Nanobody variants against the flagellar rod protein FlgF

The nanobody covered a largely helical surface of FlgF, a flagellar basal-body rod protein from Hyphomicrobiales. Its CDR3 lay against helices that mixed hydrophobic and charged side chains, while framework residues met a neighbouring target loop. All structures and binding effects described here were inferred by computation, and none was measured.

Target sequence: MISTMTRYQMLQTNTALTKTLTQNDAIVKRDTDYYLANISKVKTVDEFMKDYRLFSYAMKAYGLGDMIYAKAFMKKVLTEGVADTKSMANKLVDPRYKEFAKAFDFAGKGDKATSQASATTEAVSKYYQQTLENKEGEQNEGVRLALYFKRKASSVTSTMGLLADKGLLTVMQTTFNIPKEASKASIDLQVRNLEKHINVKDFQDPKKVDKLIQRFSAMWDMNNSTLEEVAPVLTLFSDPTESAGISVDLMMSITKLRRGGF

Starting nanobody: EVQLVESGGGVVQPGGSLRLSCAASGFTISEYSTYWYRQAAGIERELIARIASDEPIIYVDSVKGRFTISRDNSENTMYLQMNSLRAEDTGLYYCAKSRSRFSFFSNELIWGQGTLVTVSS

Predicted starting complex, target first:
Amino acid sequence: MISTMTRYQMLQTNTALTKTLTQNDAIVKRDTDYYLANISKVKTVDEFMKDYRLFSYAMKAYGLGDMIYAKAFMKKVLTEGVADTKSMANKLVDPRYKEFAKAFDFAGKGDKATSQASATTEAVSKYYQQTLENKEGEQNEGVRLALYFKRKASSVTSTMGLLADKGLLTVMQTTFNIPKEASKASIDLQVRNLEKHINVKDFQDPKKVDKLIQRFSAMWDMNNSTLEEVAPVLTLFSDPTESAGISVDLMMSITKLRRGGF
Amino acid sequence: EVQLVESGGGVVQPGGSLRLSCAASGFTISEYSTYWYRQAAGIERELIARIASDEPIIYVDSVKGRFTISRDNSENTMYLQMNSLRAEDTGLYYCAKSRSRFSFFSNELIWGQGTLVTVSS
């Protein structure tokens, strides 16, 4: 298995080819052609959700593939829209529902919702990107998180915005070895702790983002490899009780350790 | 291999209670989003509840206050406590998991086989 950073760099070096291969996948092309031919004909939430091929395409494009079968839940999200501060989309903590309801704004735009760029060209672009990221994530979730951070970094304007995005927070916690338990602290403390490590203005600089991705990728591979894949190098040249913060007692207590490895 | 096995279904009268279990193997349940869905005859599957670490539990309106989703991470098992059951709760109940540890990356769910719940007098 190649490293997270190596795979990420291969994808970044070949962006045009990677997009072309994604677009030319037979299933992707068939589903995209159907979507584009039919989405503008949809006038209501009920029509949208009744056509499985249209609805599932849109849900996947907006990162809601796990909710495609939650029809009653999603009908309420789309029907109530985003203008009413008491709407379901505005009450939900997860921002993806509000983003989706804005993109397919039947409540605010009626029968013109599906002619908007958000429902046509932008949805198709998001679908291609999600397809690529999911395919890469099936092999290595670290690669998908790296791709996710790369595309989201320039839109981050505050440390609070970082905390609100669970994908970006995961990237930061991994990069700087911050325990997940830190999320139990007050928001103000979480902000201060992150700001010891980062300045969000750096996220506007692609070179600084790439350096963070390099560090993230190394930490991800270390945390998500088996102890056997990590331990062979450590045991060849060091006392494992002292060198990596991993005790011999911990390593010896795990019956499934695959040294060598593992 | 990943497996989800539901149990606890049965026949119960209106107003009664049942507890469904979903035993997980091949993965650590606390690392993923896990879900209960139900499918009544002639109807598409519908979400009942979702539980994930460090996220609010989602319930659909029709079951809010009557059903409780929970997980026992030491047993690697998810539960659905169903109280005040109604005839419209009759259906095949499925547990599911996200493919990714991050639900927003998951385009598909992995499904169990289902357990039948019948609410009738």

Residues are numbered sequentially along each chain, without an antibody scheme. Every change was made in the nanobody, and each candidate was compared with the parent sequence, meaning the best design up to that point.

1. Y35R, F102G and S103R together were predicted to impair binding. In CDR3, F102 had rested against target E141, L145 and T170, and glycine left that patch without its ring. R103 brought a positive charge beside target K166. These costs probably outweighed the salt bridge that R35, in CDR1, formed with target D66, although R35 may itself have contributed to the loss.

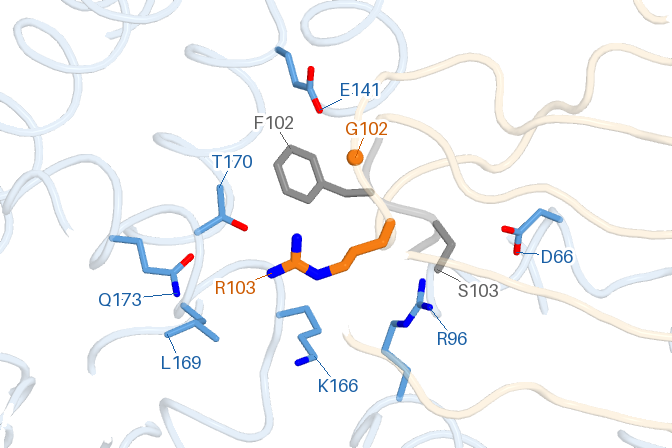
S103R and F102G are shown with old side chains in gray, new ones in orange and target residues, including E141, K166 and T170, in blue. Each close-up shows one of several predicted models, with close polar atoms joined by dashes; the text goes by what most predictions agree on, which may be fewer bonds.

2. The candidate carrying Y35N, P56Y and R101V was expected to be a much weaker binder. In the parent sequence, Y35 hydrogen-bonded to target D66, P56 in CDR2 grazed target V93, and R101 hydrogen-bonded to target E141 and N224. The candidate could not be placed reliably on FlgF, so the loss could not be traced to one change.

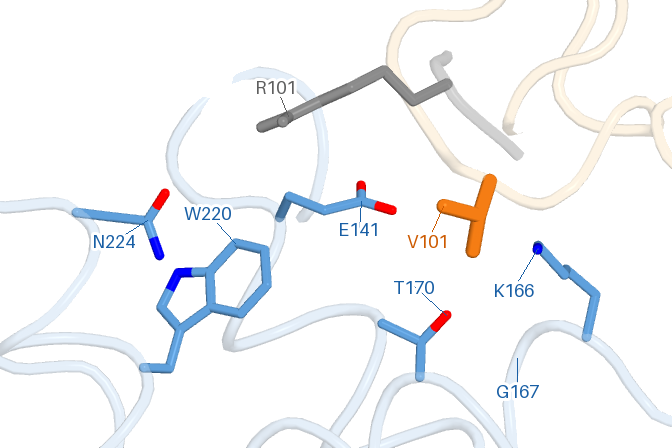
R101V is shown with target E141, W220 and N224.

3. Combining F102Q, S103E and N107Y was predicted to impair binding severely. A polar amide replaced the F102 ring, an acid appeared near target D66 and R96, and a bulky ring replaced N107, which had touched target K60 and hydrogen-bonded to target N134. Lost hydrophobic contact was a plausible cause, but no dependable complex emerged to confirm it.

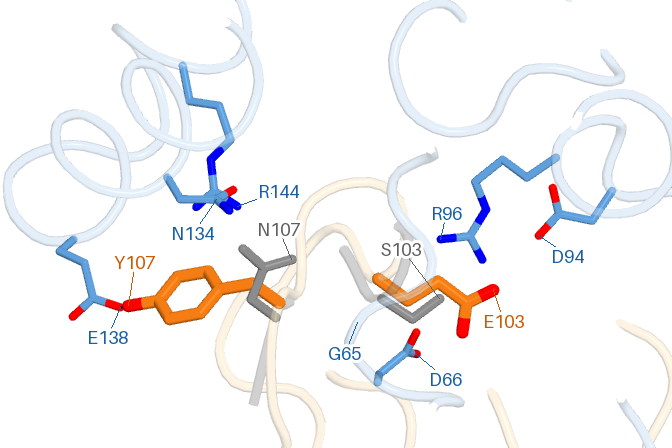
N107Y and S103E appear with target D66, R96 and N134.

4. With F102S, S103V and E108N, the nanobody was expected to be a weaker binder. Serine kept none of the contacts of F102, while V103 and N108 only brushed the target. The nanobody shifted, and its N107 gained hydrogen bonds to the backbone of target K60 and L64. These apparently did not make up for the missing ring.

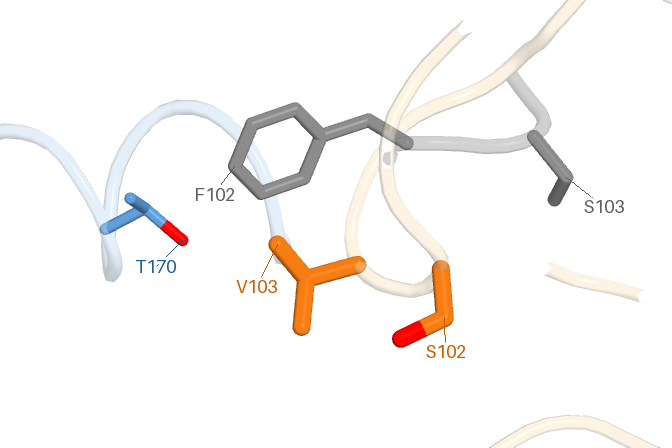
F102S and S103V are shown with target T170, the old binder laid onto the new pose.

5. Y35W, S103Y and F104M were predicted to impair binding greatly. Tryptophan removed the hydroxyl available to target D66, tyrosine put a large ring where a small serine had sat, and methionine replaced the ring lying against target R96, K166 and G167. Crowding or lost contact could have been responsible, but the modelled placement was too uncertain to tell.

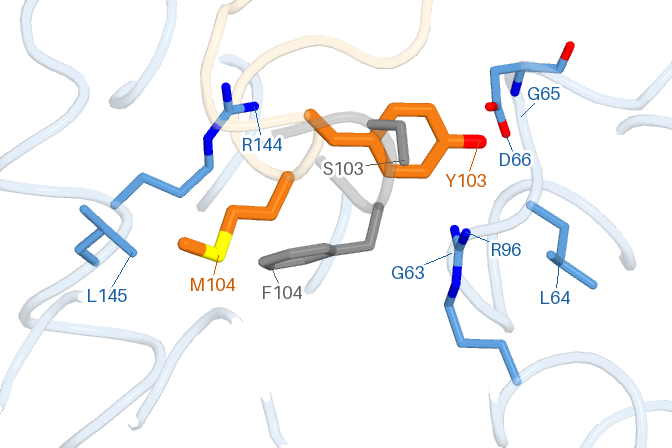
F104M and S103Y appear with target D66, R96 and R144, the variant laid onto the earlier design's pose.

6. R101P alone was predicted to leave binding about the same. Arginine had hydrogen-bonded to target N224 and, through its backbone, to target E141, whereas proline made no lasting contact. Those bonds therefore seemed to contribute little, unless a stiffer CDR3 offset their loss. The change was not carried forward.

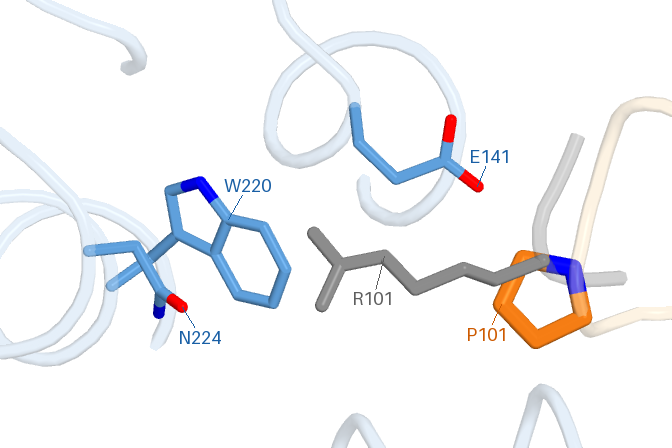
R101P is drawn with target E141, W220 and N224.

7. The R50N candidate was expected to be a weaker binder. In CDR2, R50 had sat close to the like-charged target R96, and the shorter asparagine made no persistent target contact. Removing a repulsion would ordinarily help, so the contacts did not explain this result. R50 was retained.

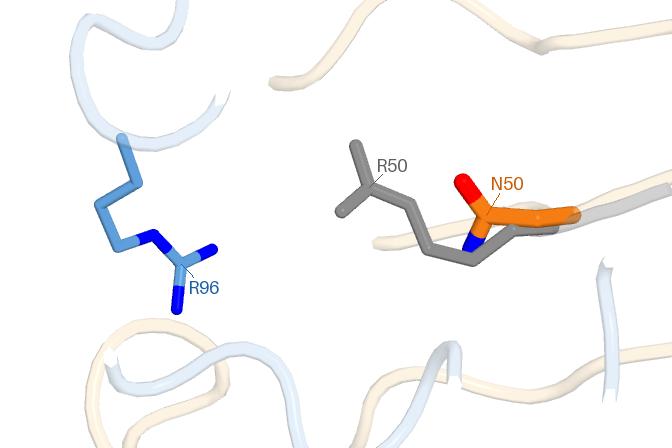
R50N is shown with target R96.

8. N107D made little difference to predicted binding. Asparagine had touched target K60 and hydrogen-bonded to target N134. Aspartate instead formed a salt bridge with target R144 and took over the backbone hydrogen bond to target D66 from nanobody S106, which found new bonds to target G63 and D66. One polar network seemed to replace another of similar worth, and the parent sequence stayed in place.

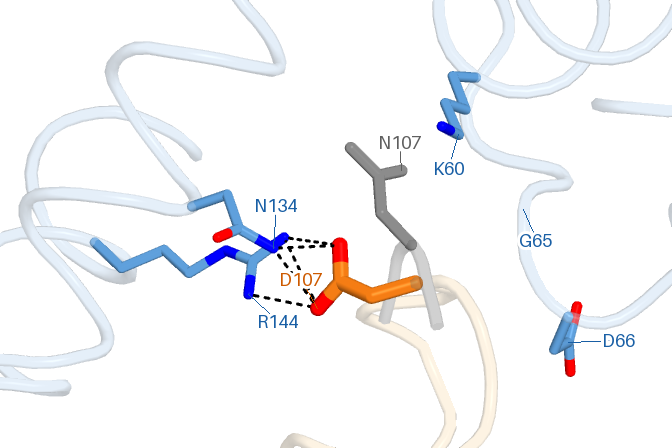
N107D appears among target K60, D66, N134 and R144.

9. S103I, S106D and N107T were expected to give a far weaker binder. S106 had been joined to target D66 by a backbone-to-backbone hydrogen bond, so aspartate there may have brought like charges together. Branched side chains at 103 and 107 could also have strained CDR3. Without a trustworthy model of the complex, both explanations remained tentative.

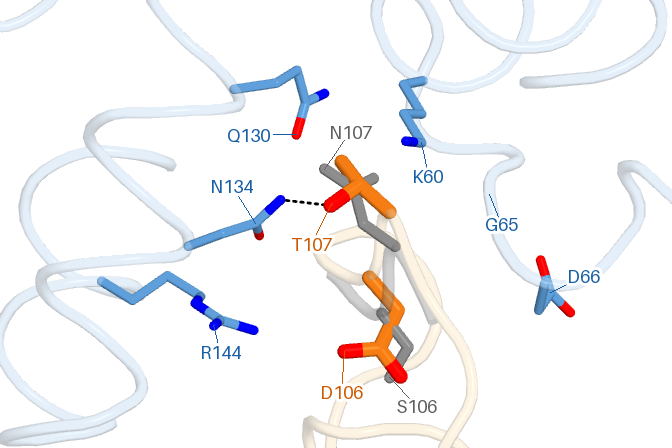
N107T and S106D are drawn with target K60, D66 and N134.

10. The set I58V, S100A and F102I was predicted to impair binding. In CDR2, the shorter V58 no longer reached target F73. A100 lost the serine's hydrogen bonds to target E141 and R144, and I102 still met target L145 and T170 but not E141. Each change trimmed the interface, and new contacts from nanobody F104 and N107 apparently did not compensate.

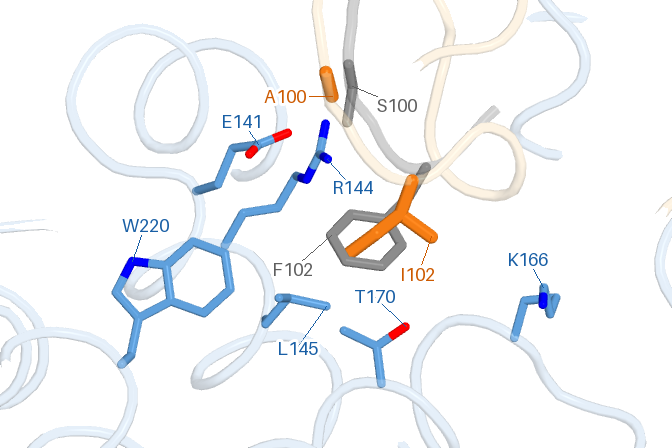
F102I and S100A are shown with target E141, R144, L145 and T170.

11. For P56M, R101L and S106T, the expectation was a much weaker binder. No reliable arrangement on the target was found. Since R101P had been tolerated, losing the arginine side chain seemed an insufficient explanation. Leucine itself, the loss of proline near target V93, or an added methyl group near target D66 could each have been at fault.

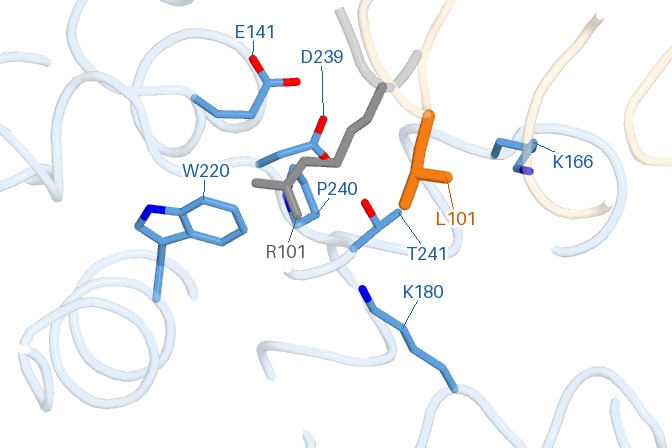
R101L appears with target E141, K166 and W220.

12. F105K on its own was predicted to impair binding severely. The phenylalanine had nestled against target R144, L145 and Y148, with its backbone hydrogen-bonded to R144. With lysine, the nanobody no longer settled into a convincing position. This suggested that F105 was an anchor, poorly replaced by a flexible positive side chain beside an arginine and a hydrophobic surface.

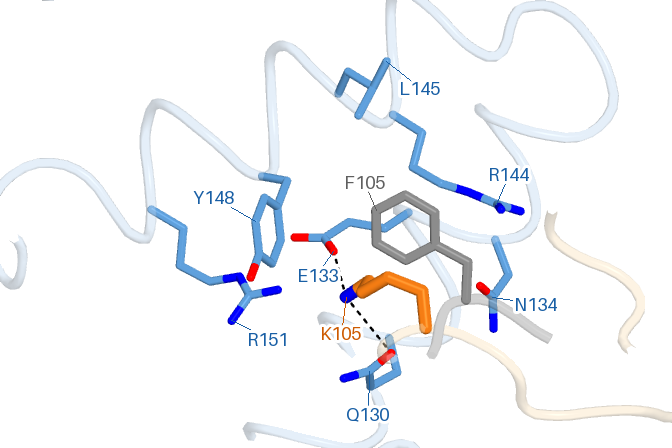
F105K is drawn with target R144, L145 and Y148.

13. D54G, S103E and F104Y together were predicted to improve binding. S103 had only skimmed the target, whereas E103 formed a salt bridge with target K166. Y104 stayed against target R96 and met Y148 in place of K166 and G167, while G54 gave up a marginal CDR2 contact with target K166. The salt bridge may have helped, but no change was isolated. This candidate became the parent sequence.

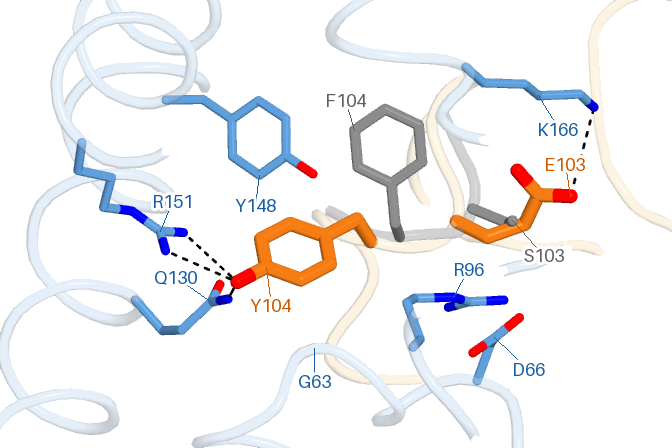
F104Y and S103E are shown with target R96, Y148 and K166.

14. Y35R, now made alone, was expected to yield a much weaker binder. Arginine formed a salt bridge with target D66 and hydrogen-bonded to its backbone. However, the nanobody shifted, and target K166 lost both its salt bridge to E103 and its contact with F102. An attractive local charge pair seemed to come at the expense of the CDR3 fit.

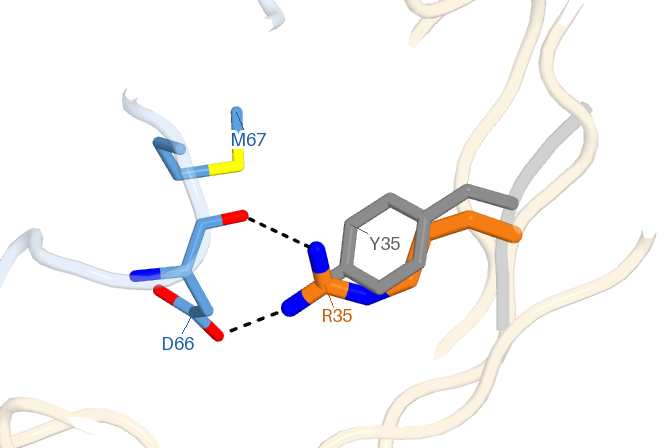
Y35R appears with target D66 and M67.

15. A52L, S100I and F102L were predicted to impair binding greatly. Leucine added bulk where A52 had just reached target K166, and isoleucine removed the hydroxyl of S100, which had hydrogen-bonded to target E141. L102 replaced a ring spanning target E141, L145, K166 and T170. The complex was too uncertain to interpret, though added hydrophobic bulk seemed no substitute for the original shapes.

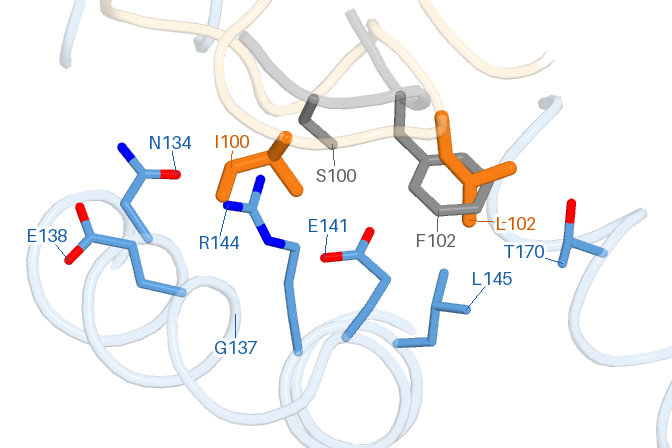
F102L and S100I are drawn with target E141, R144, L145 and T170.

16. The reversion Y104F was expected to make a stronger binder. Phenylalanine kept the contacts with target R96 and Y148 and regained K166 and G167, while nanobody S100 recovered its hydrogen bond to target R144. The site appeared to prefer a ring without a hydroxyl, suggesting that the gain in candidate 13 had come from D54G, S103E or both. The new parent sequence kept those changes along with F104.

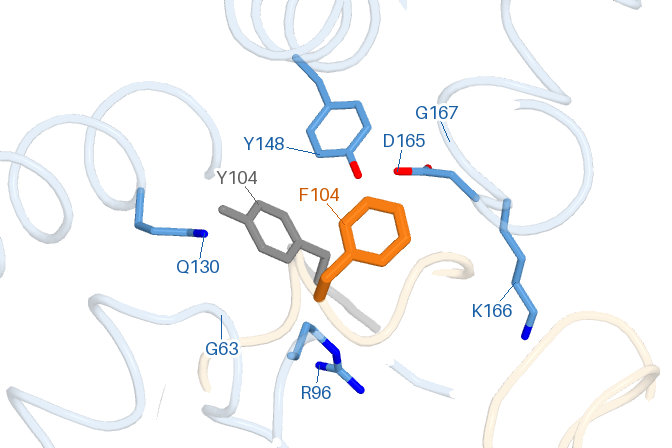
Y104F is shown with target R96, Y148, K166 and G167.

17. R99D, E103S and E108G in combination were predicted to improve binding. Serine at 103 gave up the salt bridge to target K166, but removed a like-charge approach to target D94 and hydrogen-bonded to target R96. D99 lost a faint contact with target E138, and G108, like the glutamate before it, only grazed target G65, so any effect of theirs was probably indirect. Nanobody R50 gained a salt bridge to target D66 and Y37 a hydrogen bond to the backbone of target A70, while F105 lost touch with target L145. No single change could be credited, and all three were carried forward.

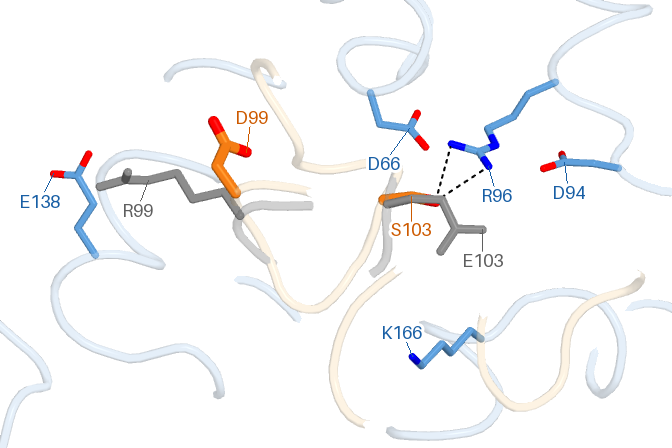
E103S and R99D appear with target D94, R96, E138 and K166.

Candidate 17 was the best design overall and was expected to be a much stronger binder than the starting nanobody. With positions 103 and 104 restored, it differed from the start only by D54G, R99D and E108G. None of these residues held a firm target contact in the confidently modelled complex, so they may have acted through loop shape or charge balance.

Final nanobody: EVQLVESGGGVVQPGGSLRLSCAASGFTISEYSTYWYRQAAGIERELIARIASGEPIIYVDSVKGRFTISRDNSENTMYLQMNSLRAEDTGLYYCAKSDSRFSFFSNGLIWGQGTLVTVSS

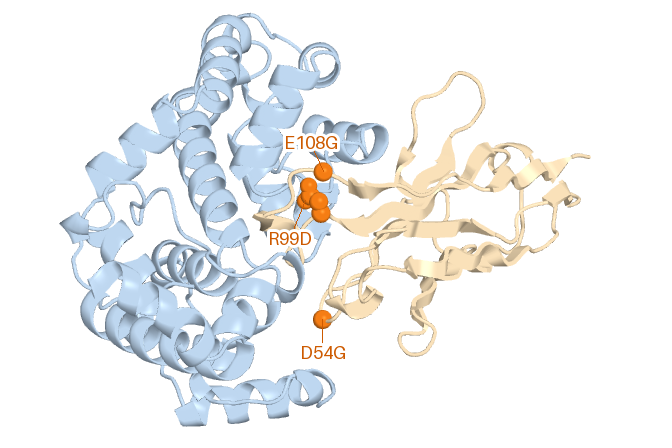
The whole final complex is shown with the target in pale blue, the binder in pale orange and the side chains that differ from the start as orange spheres.

For this surface of FlgF, the predictions favored a CDR3 built around phenylalanines: F102 against target E141, L145 and T170, F104 against target R96, Y148 and G167, and F105 against target E133, R144 and Y148. Single changes supported phenylalanine over tyrosine at 104 and over lysine at 105. Every candidate that replaced F102 fared worse, although each carried other changes too.

Around these rings, the favored design used small polar residues, with S100 and S103 hydrogen-bonding to target R144 and R96, respectively, and S106 beside target D66. Nanobody Y35 and R50 also engaged D66, and single changes supported keeping both. Nanobody Y37, L47, I58, L109 and W111 covered the hydrophobic patch of target Y69, A70 and F73, while E44 and D61 paired with target K71 and K76, though of these only I58 was varied. Proline at 101 and aspartate at 107 were tolerated.

The predictions argued against shrinking the CDR3 rings or making them polar, and against arginine at 35, whose new salt bridge could come with a displaced nanobody. More tentatively, since the evidence came from combined changes, they also disfavored bulky hydrophobic residues at 100 and 103 and acidic or branched ones at 106.